User: The target is an HPt domain-containing protein from Planctomycetota: MSSDDINLFTALSVFIRNAPRHIDRIIDAAEMEDMPRVEELAAKLSVCSDMAQLAGFVERAKDIIVAARERKPAVVRNLADGLKQAFEQMINFIDQTAVEQRLELEETSGAII

The starting binder is an antibody Fv: VH: QVQLVQSGGGLVKPGGSLRLSCAASGFTFSKREMSWIRQAPGKGLEWVSDITGLFSLTEYADFVKGRLTISRDNVKNSMYLHMNSLRVEDTAVYYCARTINEALVWGQGTLVTVSA VL: EIVMTQSPGTLSLSPGETATLSCRASQMDPLPDLAWYQQRRGQAPRLLIYGASNRDTDTPDRFRGSGSGTDFILTISRLEPEDFAVYYCQYTSFPPTTFGQGTKLEIK

Predicted starting complex, target first:
Amino acid sequence: MSSDDINLFTALSVFIRNAPRHIDRIIDAAEMEDMPRVEELAAKLSVCSDMAQLAGFVERAKDIIVAARERKPAVVRNLADGLKQAFEQMINFIDQTAVEQRLELEETSGAII
Amino acid sequence: QVQLVQSGGGLVKPGGSLRLSCAASGFTFSKREMSWIRQAPGKGLEWVSDITGLFSLTEYADFVKGRLTISRDNVKNSMYLHMNSLRVEDTAVYYCARTINEALVWGQGTLVTVSA
Amino acid sequence: EIVMTQSPGTLSLSPGETATLSCRASQMDPLPDLAWYQQRRGQAPRLLIYGASNRDTDTPDRFRGSGSGTDFILTISRLEPEDFAVYYCQYTSFPPTTFGQGTKLEIK
Repeated sequence: MSSDDINLFTALSVFIRNAPRHIDRIIDAAEMEDMPRVEELAAKLSVCSDMAQLAGFVERAKDIIVAARERKPAVVRNLADGLKQAFEQMINFIDQTAVEQRLELEETSGAII
Repeated sequence: QVQLVQSGGGLVKPGGSLRLSCAASGFTFSKREMSWIRQAPGKGLEWVSDITGLFSLTEYADFVKGRLTISRDNVKNSMYLHMNSLRVEDTAVYYCARTINEALVWGQGTLVTVSA
Repeated sequence: EIVMTQSPGTLSLSPGETATLSCRASQMDPLPDLAWYQQRRGQAPRLLIYGASNRDTDTPDRFRGSGSGTDFILTISRLEPEDFAVYYCQYTSFPPTTFGQGTKLEIK
């Protein structure tokens, strides 16, 4: 197992653990219409997402940064909600994959030949 | 305005259990990151645990893992710290806090004394 | 885990003077978040500075936060009697969100 594989696993684990906090903070700043703070927080999310090789989250973070720089609070709030939904979908996919793997293991065990 | 009212402290023997409560008002509790911090008498501040608002995910300091559990009840606008297997070194004032701009706004603190 | 080290441990000054409090992180964080708190005797901590340099709403303008990378400074100009308290820094980016050990600012 290469050190690059260990580093990616670690970065992904760190992202999953910390992303809810990042998203909460972005949404809070967006509700307060603190555009400079939104930009700063989204930049942090972009770095964490890039380290975990999550291109979709990198692009979402970049879109939030652009909207915050343009002082578009309504666009920022909409993008932040989309970010939340994307993370929920990722977590649901992870949970569903684990269930499917468990069912496959059970089928293999039950079909012991 | 924003208030964090703490309760549930007291005196307990080593190995005992206690539940600390933090009742929130004046803000949207369900979407807010919350934390517990402690301060032993005459000592500094020590982060204990936090819980996110979005997914209620929890993190704990290494010294309390397995003994303390943070939870929240968004219907009652309350956060809890469930404390088990308490040790003398857990004696401290425990603060609940909410996160704003990645910094803490603090409750009044509640004293937990663990003594034989 | 990032360890926050504050210096000095105790700082003895007179009203009207300028206090300089240091907080050092054990590791470089390219996107650090740092908060400063004041704790007066018998009280809960109070937020002064967030994001290393942003004053909280009720923080007087004589309080100024600065620094980046691993080295952070809280400067308190024109010290008032109520400023003599203990000051804590906190690393706030990712758990564990550790505190420095504190700097006691006491009247000379």

Where does it sit?

Expert: On a helical face with a basic patch (Arg21, Arg25, Arg37), an acidic patch (Asp24, Asp28, Glu31) and a nonpolar stretch around Pro20, Ile23 and Phe87. All structures and outcomes here are computed, and no experiment has confirmed them. Target residues carry no prefix, while H: and L: mark the binder's heavy and light chains, each numbered sequentially. Every variant is compared with the working design, the best so far.

User: In the starting design, H:Gly53's backbone hydrogen-bonds to Asp24 and L:Thr92's to Arg25. H:Phe55 rests on Pro20, Phe87 and Glu88, and L:Asp33 pairs with Arg37 and Lys44. What is the net effect of H:G53A+H:F55S+L:D33S+L:T92S?

Expert: A predicted loss in binding, with no reliable pose. Giving up aromatic packing and salt bridges together may be too much here.

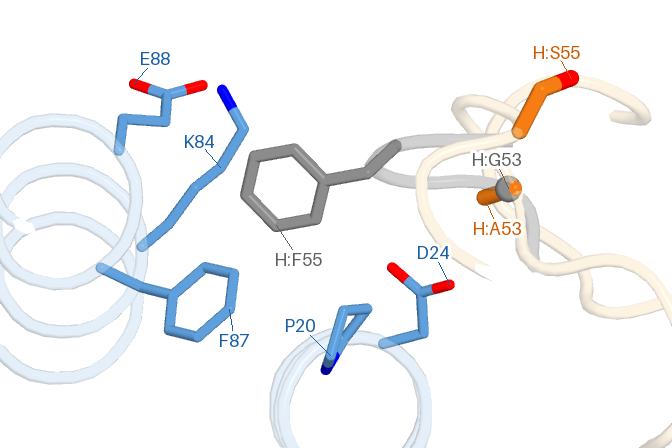
H:F55S and H:G53A laid onto the earlier pose near Pro20, Asp24 and Phe87, with old side chains gray, new ones orange and target residues blue. The close-ups each come from a single predicted structure, whose polar contacts are dashed; the discussion ignores those that don't recur across predictions.

User: L:Pro95 lies against Arg21. Should L:T92S+L:P95T be avoided?

Expert: Yes, predicted binding drops sharply, and the binder has no dependable placement. Proline restricts the backbone, so replacing it may loosen CDR-L3.

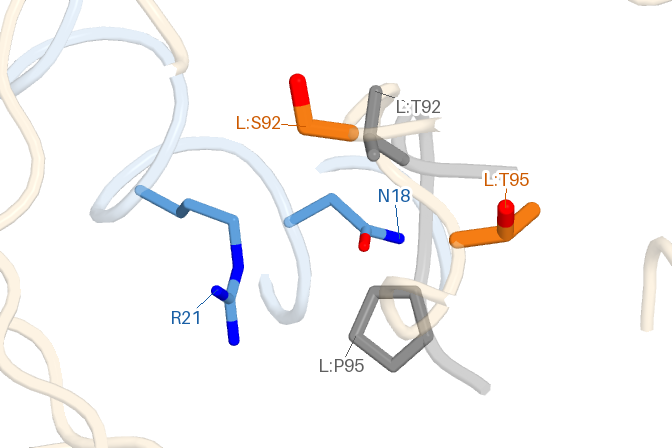
L:T92S and L:P95T beside Asn18 and Arg21.

User: H:Thr52 touches Pro20 and Arg21, while L:Pro32 has no steady contact. What's the verdict on H:T52D+L:P32W?

Expert: Unfavorable: much weaker predicted binding, with an uncertain pose. Aspartate would bring charge close to the target's Asp24, and tryptophan may crowd CDR-L1.

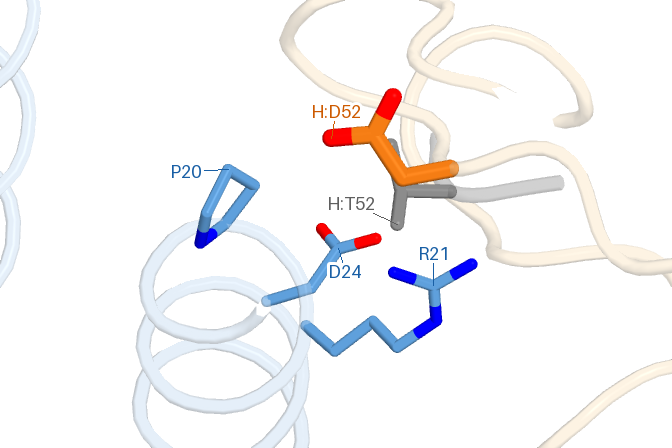
H:T52D with Pro20, Arg21 and Asp24.

User: H:Thr52, H:Gly53 and H:Phe55 form part of the CDR-H2 surface over Pro20 and Asp24. Could H:T52S+H:G53R+H:F55T+L:P32V cost the binder some grip?

Expert: Yes, the modelled grip loosens greatly, and no convincing pose emerges. Arginine may not fit where glycine approaches the helix so closely, though the mutations cannot be separated.

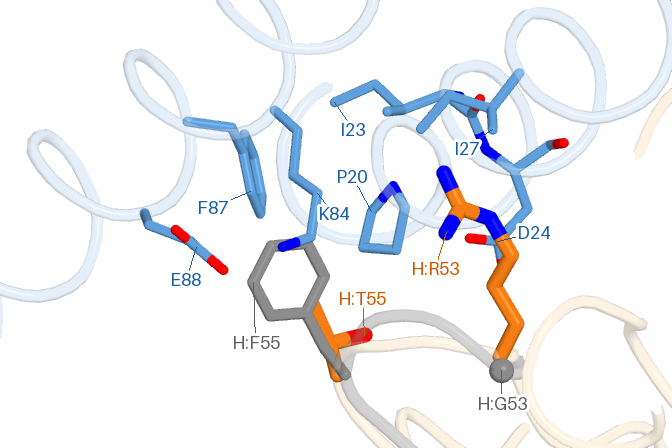
H:G53R and H:F55T laid onto the earlier pose near Pro20, Asp24 and Phe87.

User: H:Leu57 leans on Pro20, and H:Thr99 grazes Arg25. After H:L57V+H:T99D, is binding more or less avid?

Expert: Less avid, the prediction suggests, with the pose unresolved. An acid near Arg25 sounds attractive, but burying a charge at the base of CDR-H3 could cost more than it returns.

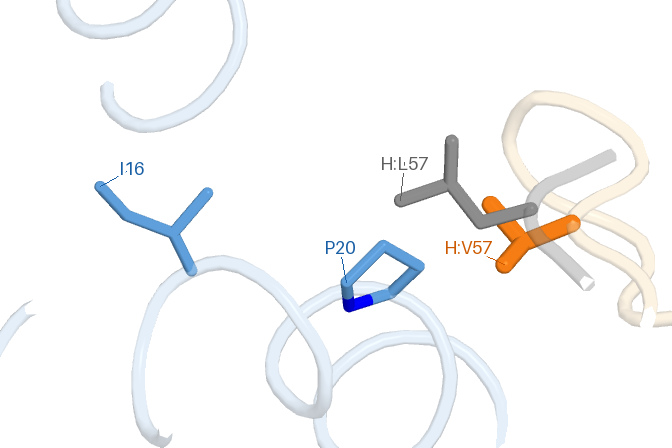
H:L57V near Ile16 and Pro20.

User: H:Arg32 pairs with Asp28, L:Leu31 touches Lys44 and Val47, and L:Phe94 touches Asn18 and His22. Does H:R32K+H:L57V+L:L31D+L:F94H improve affinity?

Expert: No, predicted affinity is about steady. H:Lys32 pairs with Asp28 and Glu31, H:Val57 keeps Pro20, L:Asp31 keeps Lys44, and L:His94 only brushes His22. CDR-H2 gains contacts while CDR-H3 loses some, which may balance out. Valine's tolerance here points toward H:T99D as the previous variant's problem. The starting sequence remains the working design.

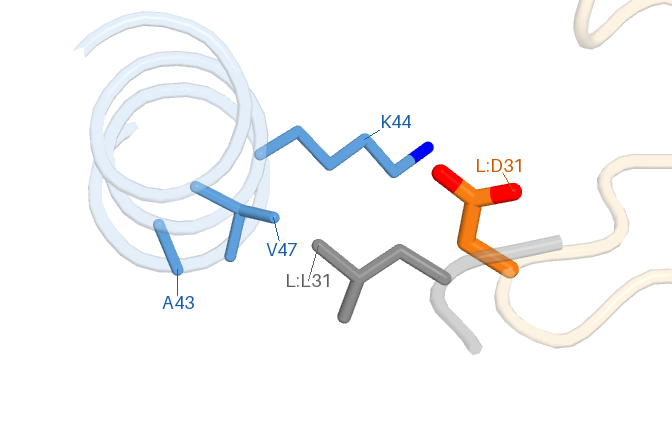
L:L31D near Ala43, Lys44 and Val47.

User: H:Asn101's backbone bonds to Arg37, which L:Asp33 also engages, and L:Gly51 has no stable contact. What does H:N101Y+L:D33E+L:G51A+L:P95T do overall?

Expert: It gives a net loss in computed binding and no trustworthy pose. L:Pro95 is replaced again, but added bulk near Arg37 could also contribute.

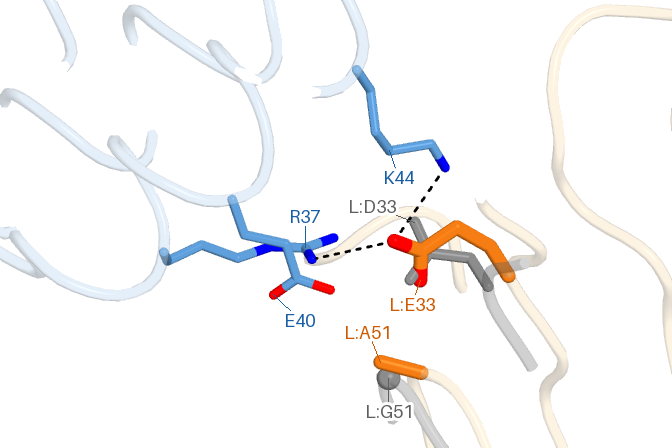
L:D33E and L:G51A near Arg37, Glu40 and Lys44.

User: L:Leu31 lies on Lys44 and Val47, and L:Pro95 on Arg21. Is L:L31E+L:P95D one to avoid?

Expert: Yes, predicted binding falls steeply, and the placement is unclear. Since an acid at L:31 is tolerated in another combination, losing the proline is the likelier cause.

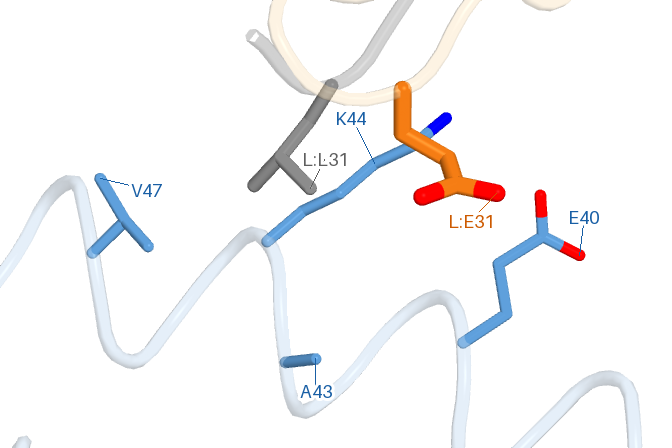
L:L31E near Glu40, Lys44 and Val47.

User: H:Glu33 forms salt bridges with Arg21 and Arg25, and H:Glu102 with Arg25, Arg37 and Lys44. What's the verdict on H:E33D+H:F55L+H:E102Q+L:P95W?

Expert: Strongly unfavorable in the prediction, with no settled pose. Shortening one acid and neutralizing another probably weakens the hold on the basic patch, and L:Pro95 is gone too.

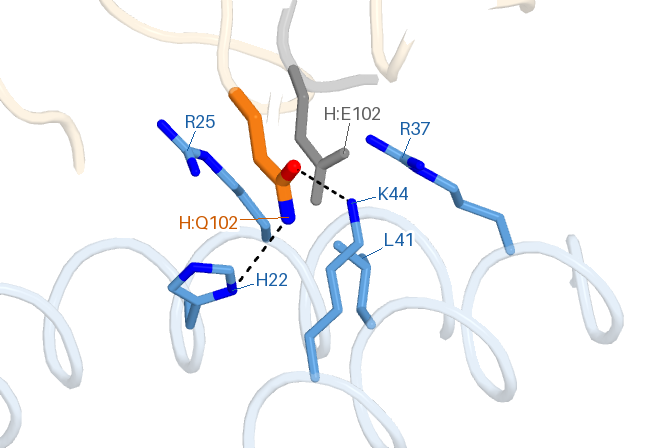
H:E102Q among Arg25, Arg37, Leu41 and Lys44.

User: H:Arg32, H:Glu33 and L:Asp33 all make salt bridges, and L:Thr92 bonds to Arg25. Could H:R32G+H:E33K+L:D33S+L:T92V loosen the grip?

Expert: Yes, the predicted grip is far looser, and the binder cannot be placed with confidence. Three charged partners are lost, and H:Lys33 would face two arginines that likely repel it.

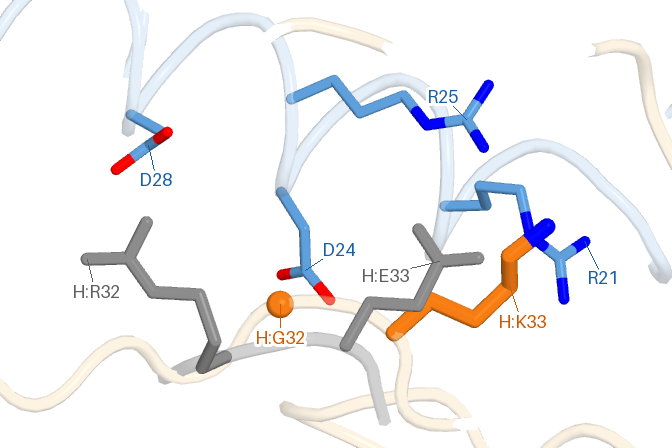
H:E33K and H:R32G laid onto the earlier pose near Arg21, Arg25 and Asp28.

User: H:Phe55 covers Pro20, Phe87 and Glu88, whereas L:Pro32 has no regular partner. Does H:F55S+L:P32G bind more or less avidly?

Expert: Less avidly, by prediction, and without a reliable pose. Removing the ring may leave the nonpolar stretch poorly covered when neighboring residues stay unchanged.

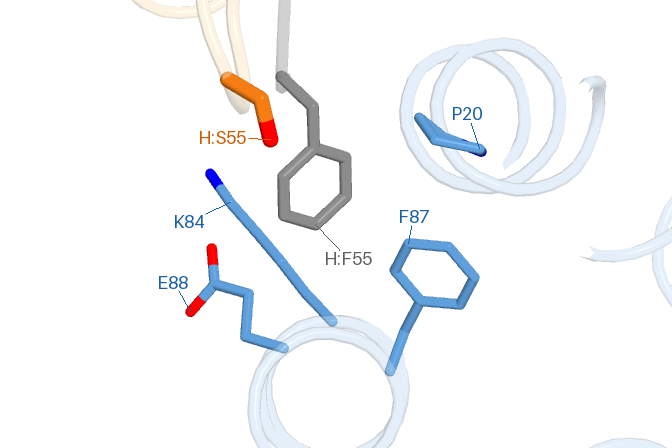
H:F55S near Pro20, Phe87 and Glu88.

User: Next to H:Phe55, H:Leu54 touches Lys84 and bonds to Asp24 through its backbone. H:Ile100 and L:Pro30 have no steady contacts. Does H:L54V+H:F55S+H:I100V+L:P30D raise affinity?

Expert: Yes, predicted affinity improves, making this the working design. H:Val54 keeps the Asp24 bond and nestles against Pro20, Ile23, Lys84 and Phe87, while H:Ser55's backbone bonds to Glu88. H:Val100 skims Asp28, and L:Asp30 has no steady partner. Valine seems to take over the ring's packing role, which could explain why serine now fits, but no mutation is isolated.

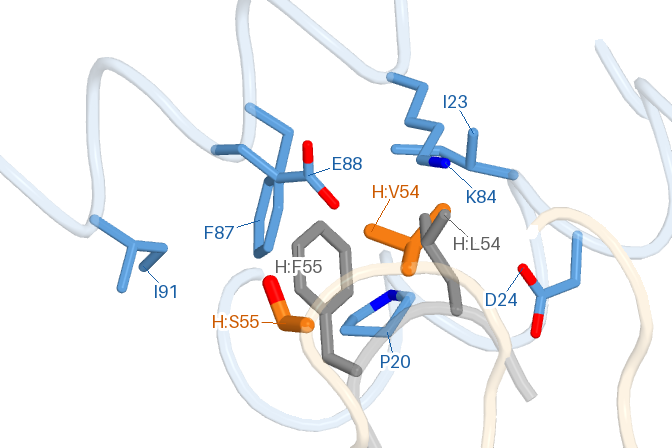
H:L54V and H:F55S with Pro20, Ile23, Asp24, Phe87 and Glu88.

User: Here H:Lys31 touches Ile27 and pairs with Glu31 and Asp81, and H:Asp50 pairs with Arg21. What is the net effect of H:K31R+H:D50E?

Expert: A large predicted loss. The salt bridges survive and Arg21 gains bonds to CDR-L3, but the Ile27 contact disappears, along with the H:Ser55 bond to Glu88 and an L:Ser93 bond to Arg25. Longer side chains may shift a close fit, though the contacts hardly explain so large a drop.

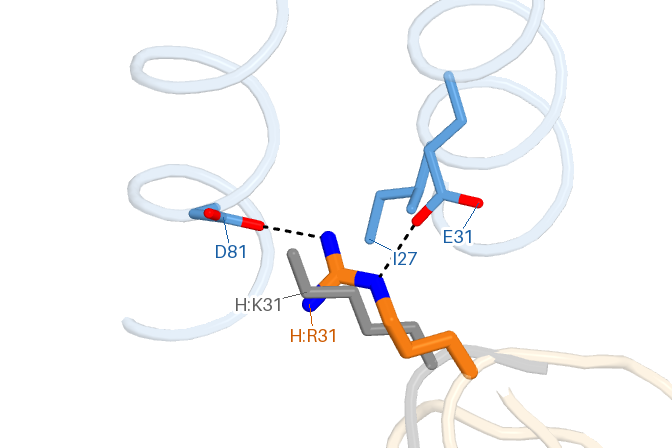
H:K31R with Ile27, Glu31 and Asp81.

User: H:Asn101's backbone now bonds to Asp28, while H:Glu102 touches Arg25 and pairs with Arg37. Should H:N101R+H:E102D be avoided?

Expert: No, it boosts predicted binding, and both mutations join the working design. H:Arg101 keeps the backbone bond, and H:Asp102 forms salt bridges with both Arg25 and Arg37. The shorter acid may sit better between them, while the added positive charge may suit the nearby acidic patch.

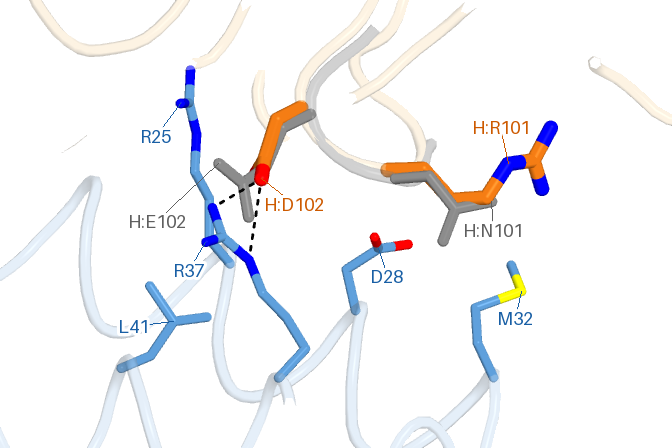
H:E102D and H:N101R near Arg25, Asp28, Met32 and Arg37.

User: L:Pro32 still lacks a steady contact, and L:Asp33 pairs with Arg37. What's the verdict on L:P32G+L:D33A?

Expert: Favorable: stronger predicted binding, so both carry forward. The new residues only graze Arg37, but L:Leu31 moves from Glu40 and Lys44 to Arg21, His22 and Arg25, and L:Asp30's backbone bonds to Lys44. H:Thr99 also settles against Arg25, and H:Arg101 against Met32. Smaller residues may let CDR-L1 rearrange, with H:Asp102 still supplying Arg37's charge partner.

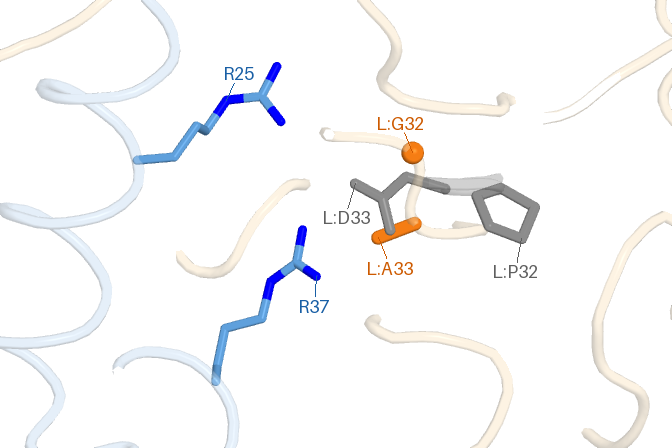
L:D33A and L:P32G near Arg25 and Arg37.

User: H:Arg32 pairs with Asp28 and Glu31, and L:Thr92's backbone bonds to Arg25. Could H:R32K+L:T92S cost any grip?

Expert: No, the modelled grip stays about as before, and the working design stands. Lysine keeps both salt bridges and serine still hydrogen-bonds to Arg25, so these substitutions appear to preserve the chemistry that matters.

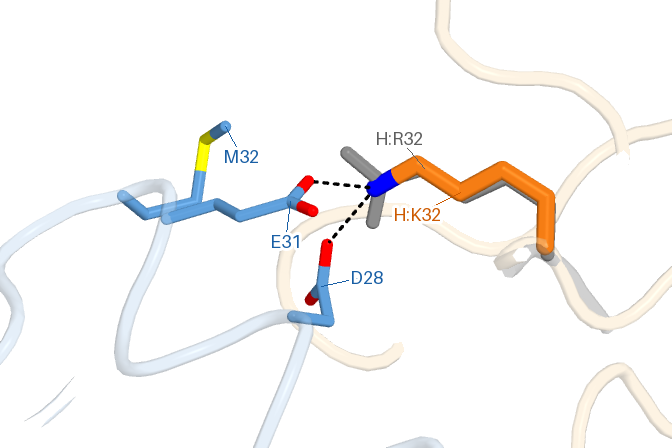
H:R32K with Asp28, Glu31 and Met32.

User: H:Val54 sits against Pro20, Ile23 and Phe87, and L:Leu31 against Arg21, His22 and Arg25, with a backbone bond to Arg37. After H:V54F+L:L31Y, is binding more or less avid?

Expert: Much less avid, as modelled. H:Phe54 keeps most of valine's contacts, but L:Tyr31 touches only His22 and Lys44, and H:Lys31 loses both salt bridges. One or both rings may be too bulky for the binder to seat properly.

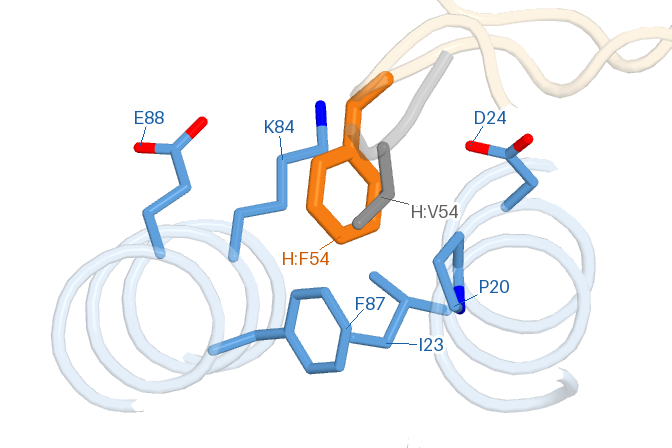
H:V54F with Pro20, Ile23, Asp24 and Phe87.

User: H:Val54 covers the nonpolar stretch, while H:Asp102, L:Leu31 and L:Thr92 all meet Arg25. Does H:V54T+H:D102E+L:L31P+L:T92S improve affinity?

Expert: No, predicted affinity drops heavily, and the binder adopts a different pose. H:Thr54 moves to Asp28, Glu31 and Met32, and H:Glu102 lands near the like-charged Glu40. L:Pro31 touches Val47, and L:Ser92 loses steady contact. A polar group at H:54 and altered packing around Arg25 may undermine two anchors at once.

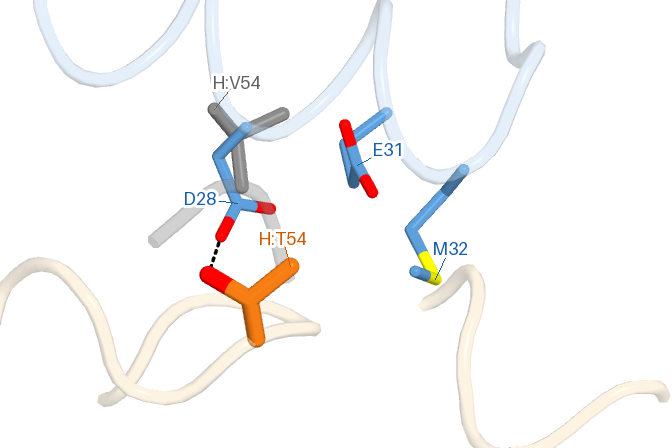
H:V54T near Asp28, Glu31 and Met32, with the old binder laid onto the new pose.

User: Which design comes out best, and what does this target want?

Expert: The best carries H:L54V+H:F55S+H:I100V+H:N101R+H:E102D+L:P30D+L:P32G+L:D33A. It has a confidently modelled interface and far stronger predicted binding than the start.

Its sequence is: VH: QVQLVQSGGGLVKPGGSLRLSCAASGFTFSKREMSWIRQAPGKGLEWVSDITGVSSLTEYADFVKGRLTISRDNVKNSMYLHMNSLRVEDTAVYYCARTVRDALVWGQGTLVTVSA VL: EIVMTQSPGTLSLSPGETATLSCRASQMDDLGALAWYQQRRGQAPRLLIYGASNRDTDTPDRFRGSGSGTDFILTISRLEPEDFAVYYCQYTSFPPTTFGQGTKLEIK

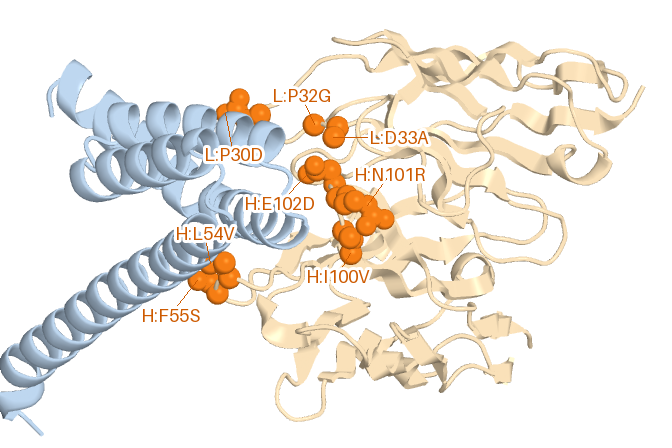
The whole final complex, with the target pale blue, the binder pale orange and side chains that differ from the start as orange spheres.

The predictions favor matching each patch's chemistry with side chains of the right size. The target's Arg21, Arg25 and Arg37 want acids: H:Glu33, H:Asp50 and H:Asp102. Its Asp28, Glu31 and Asp81 want bases: lysine at H:31 and either arginine or lysine at H:32.

Pro20, Ile23 and Phe87 suit compact, nonpolar H:Val54, with H:Ser55 alongside and the backbone of H:Gly53 and H:Val54 bonding to Asp24. In the light chain, the predictions favor L:Leu31 followed by two small residues, threonine or serine at L:92, and L:Pro95 against Arg21.

They argue against reversing the charge at H:33, lengthening H:31 and H:50 together, putting rings at both H:54 and L:31, shrinking H:55 on its own with leucine still at H:54, or replacing L:Pro95. Because these mutations all come in combinations, each warning about a single position remains an inference.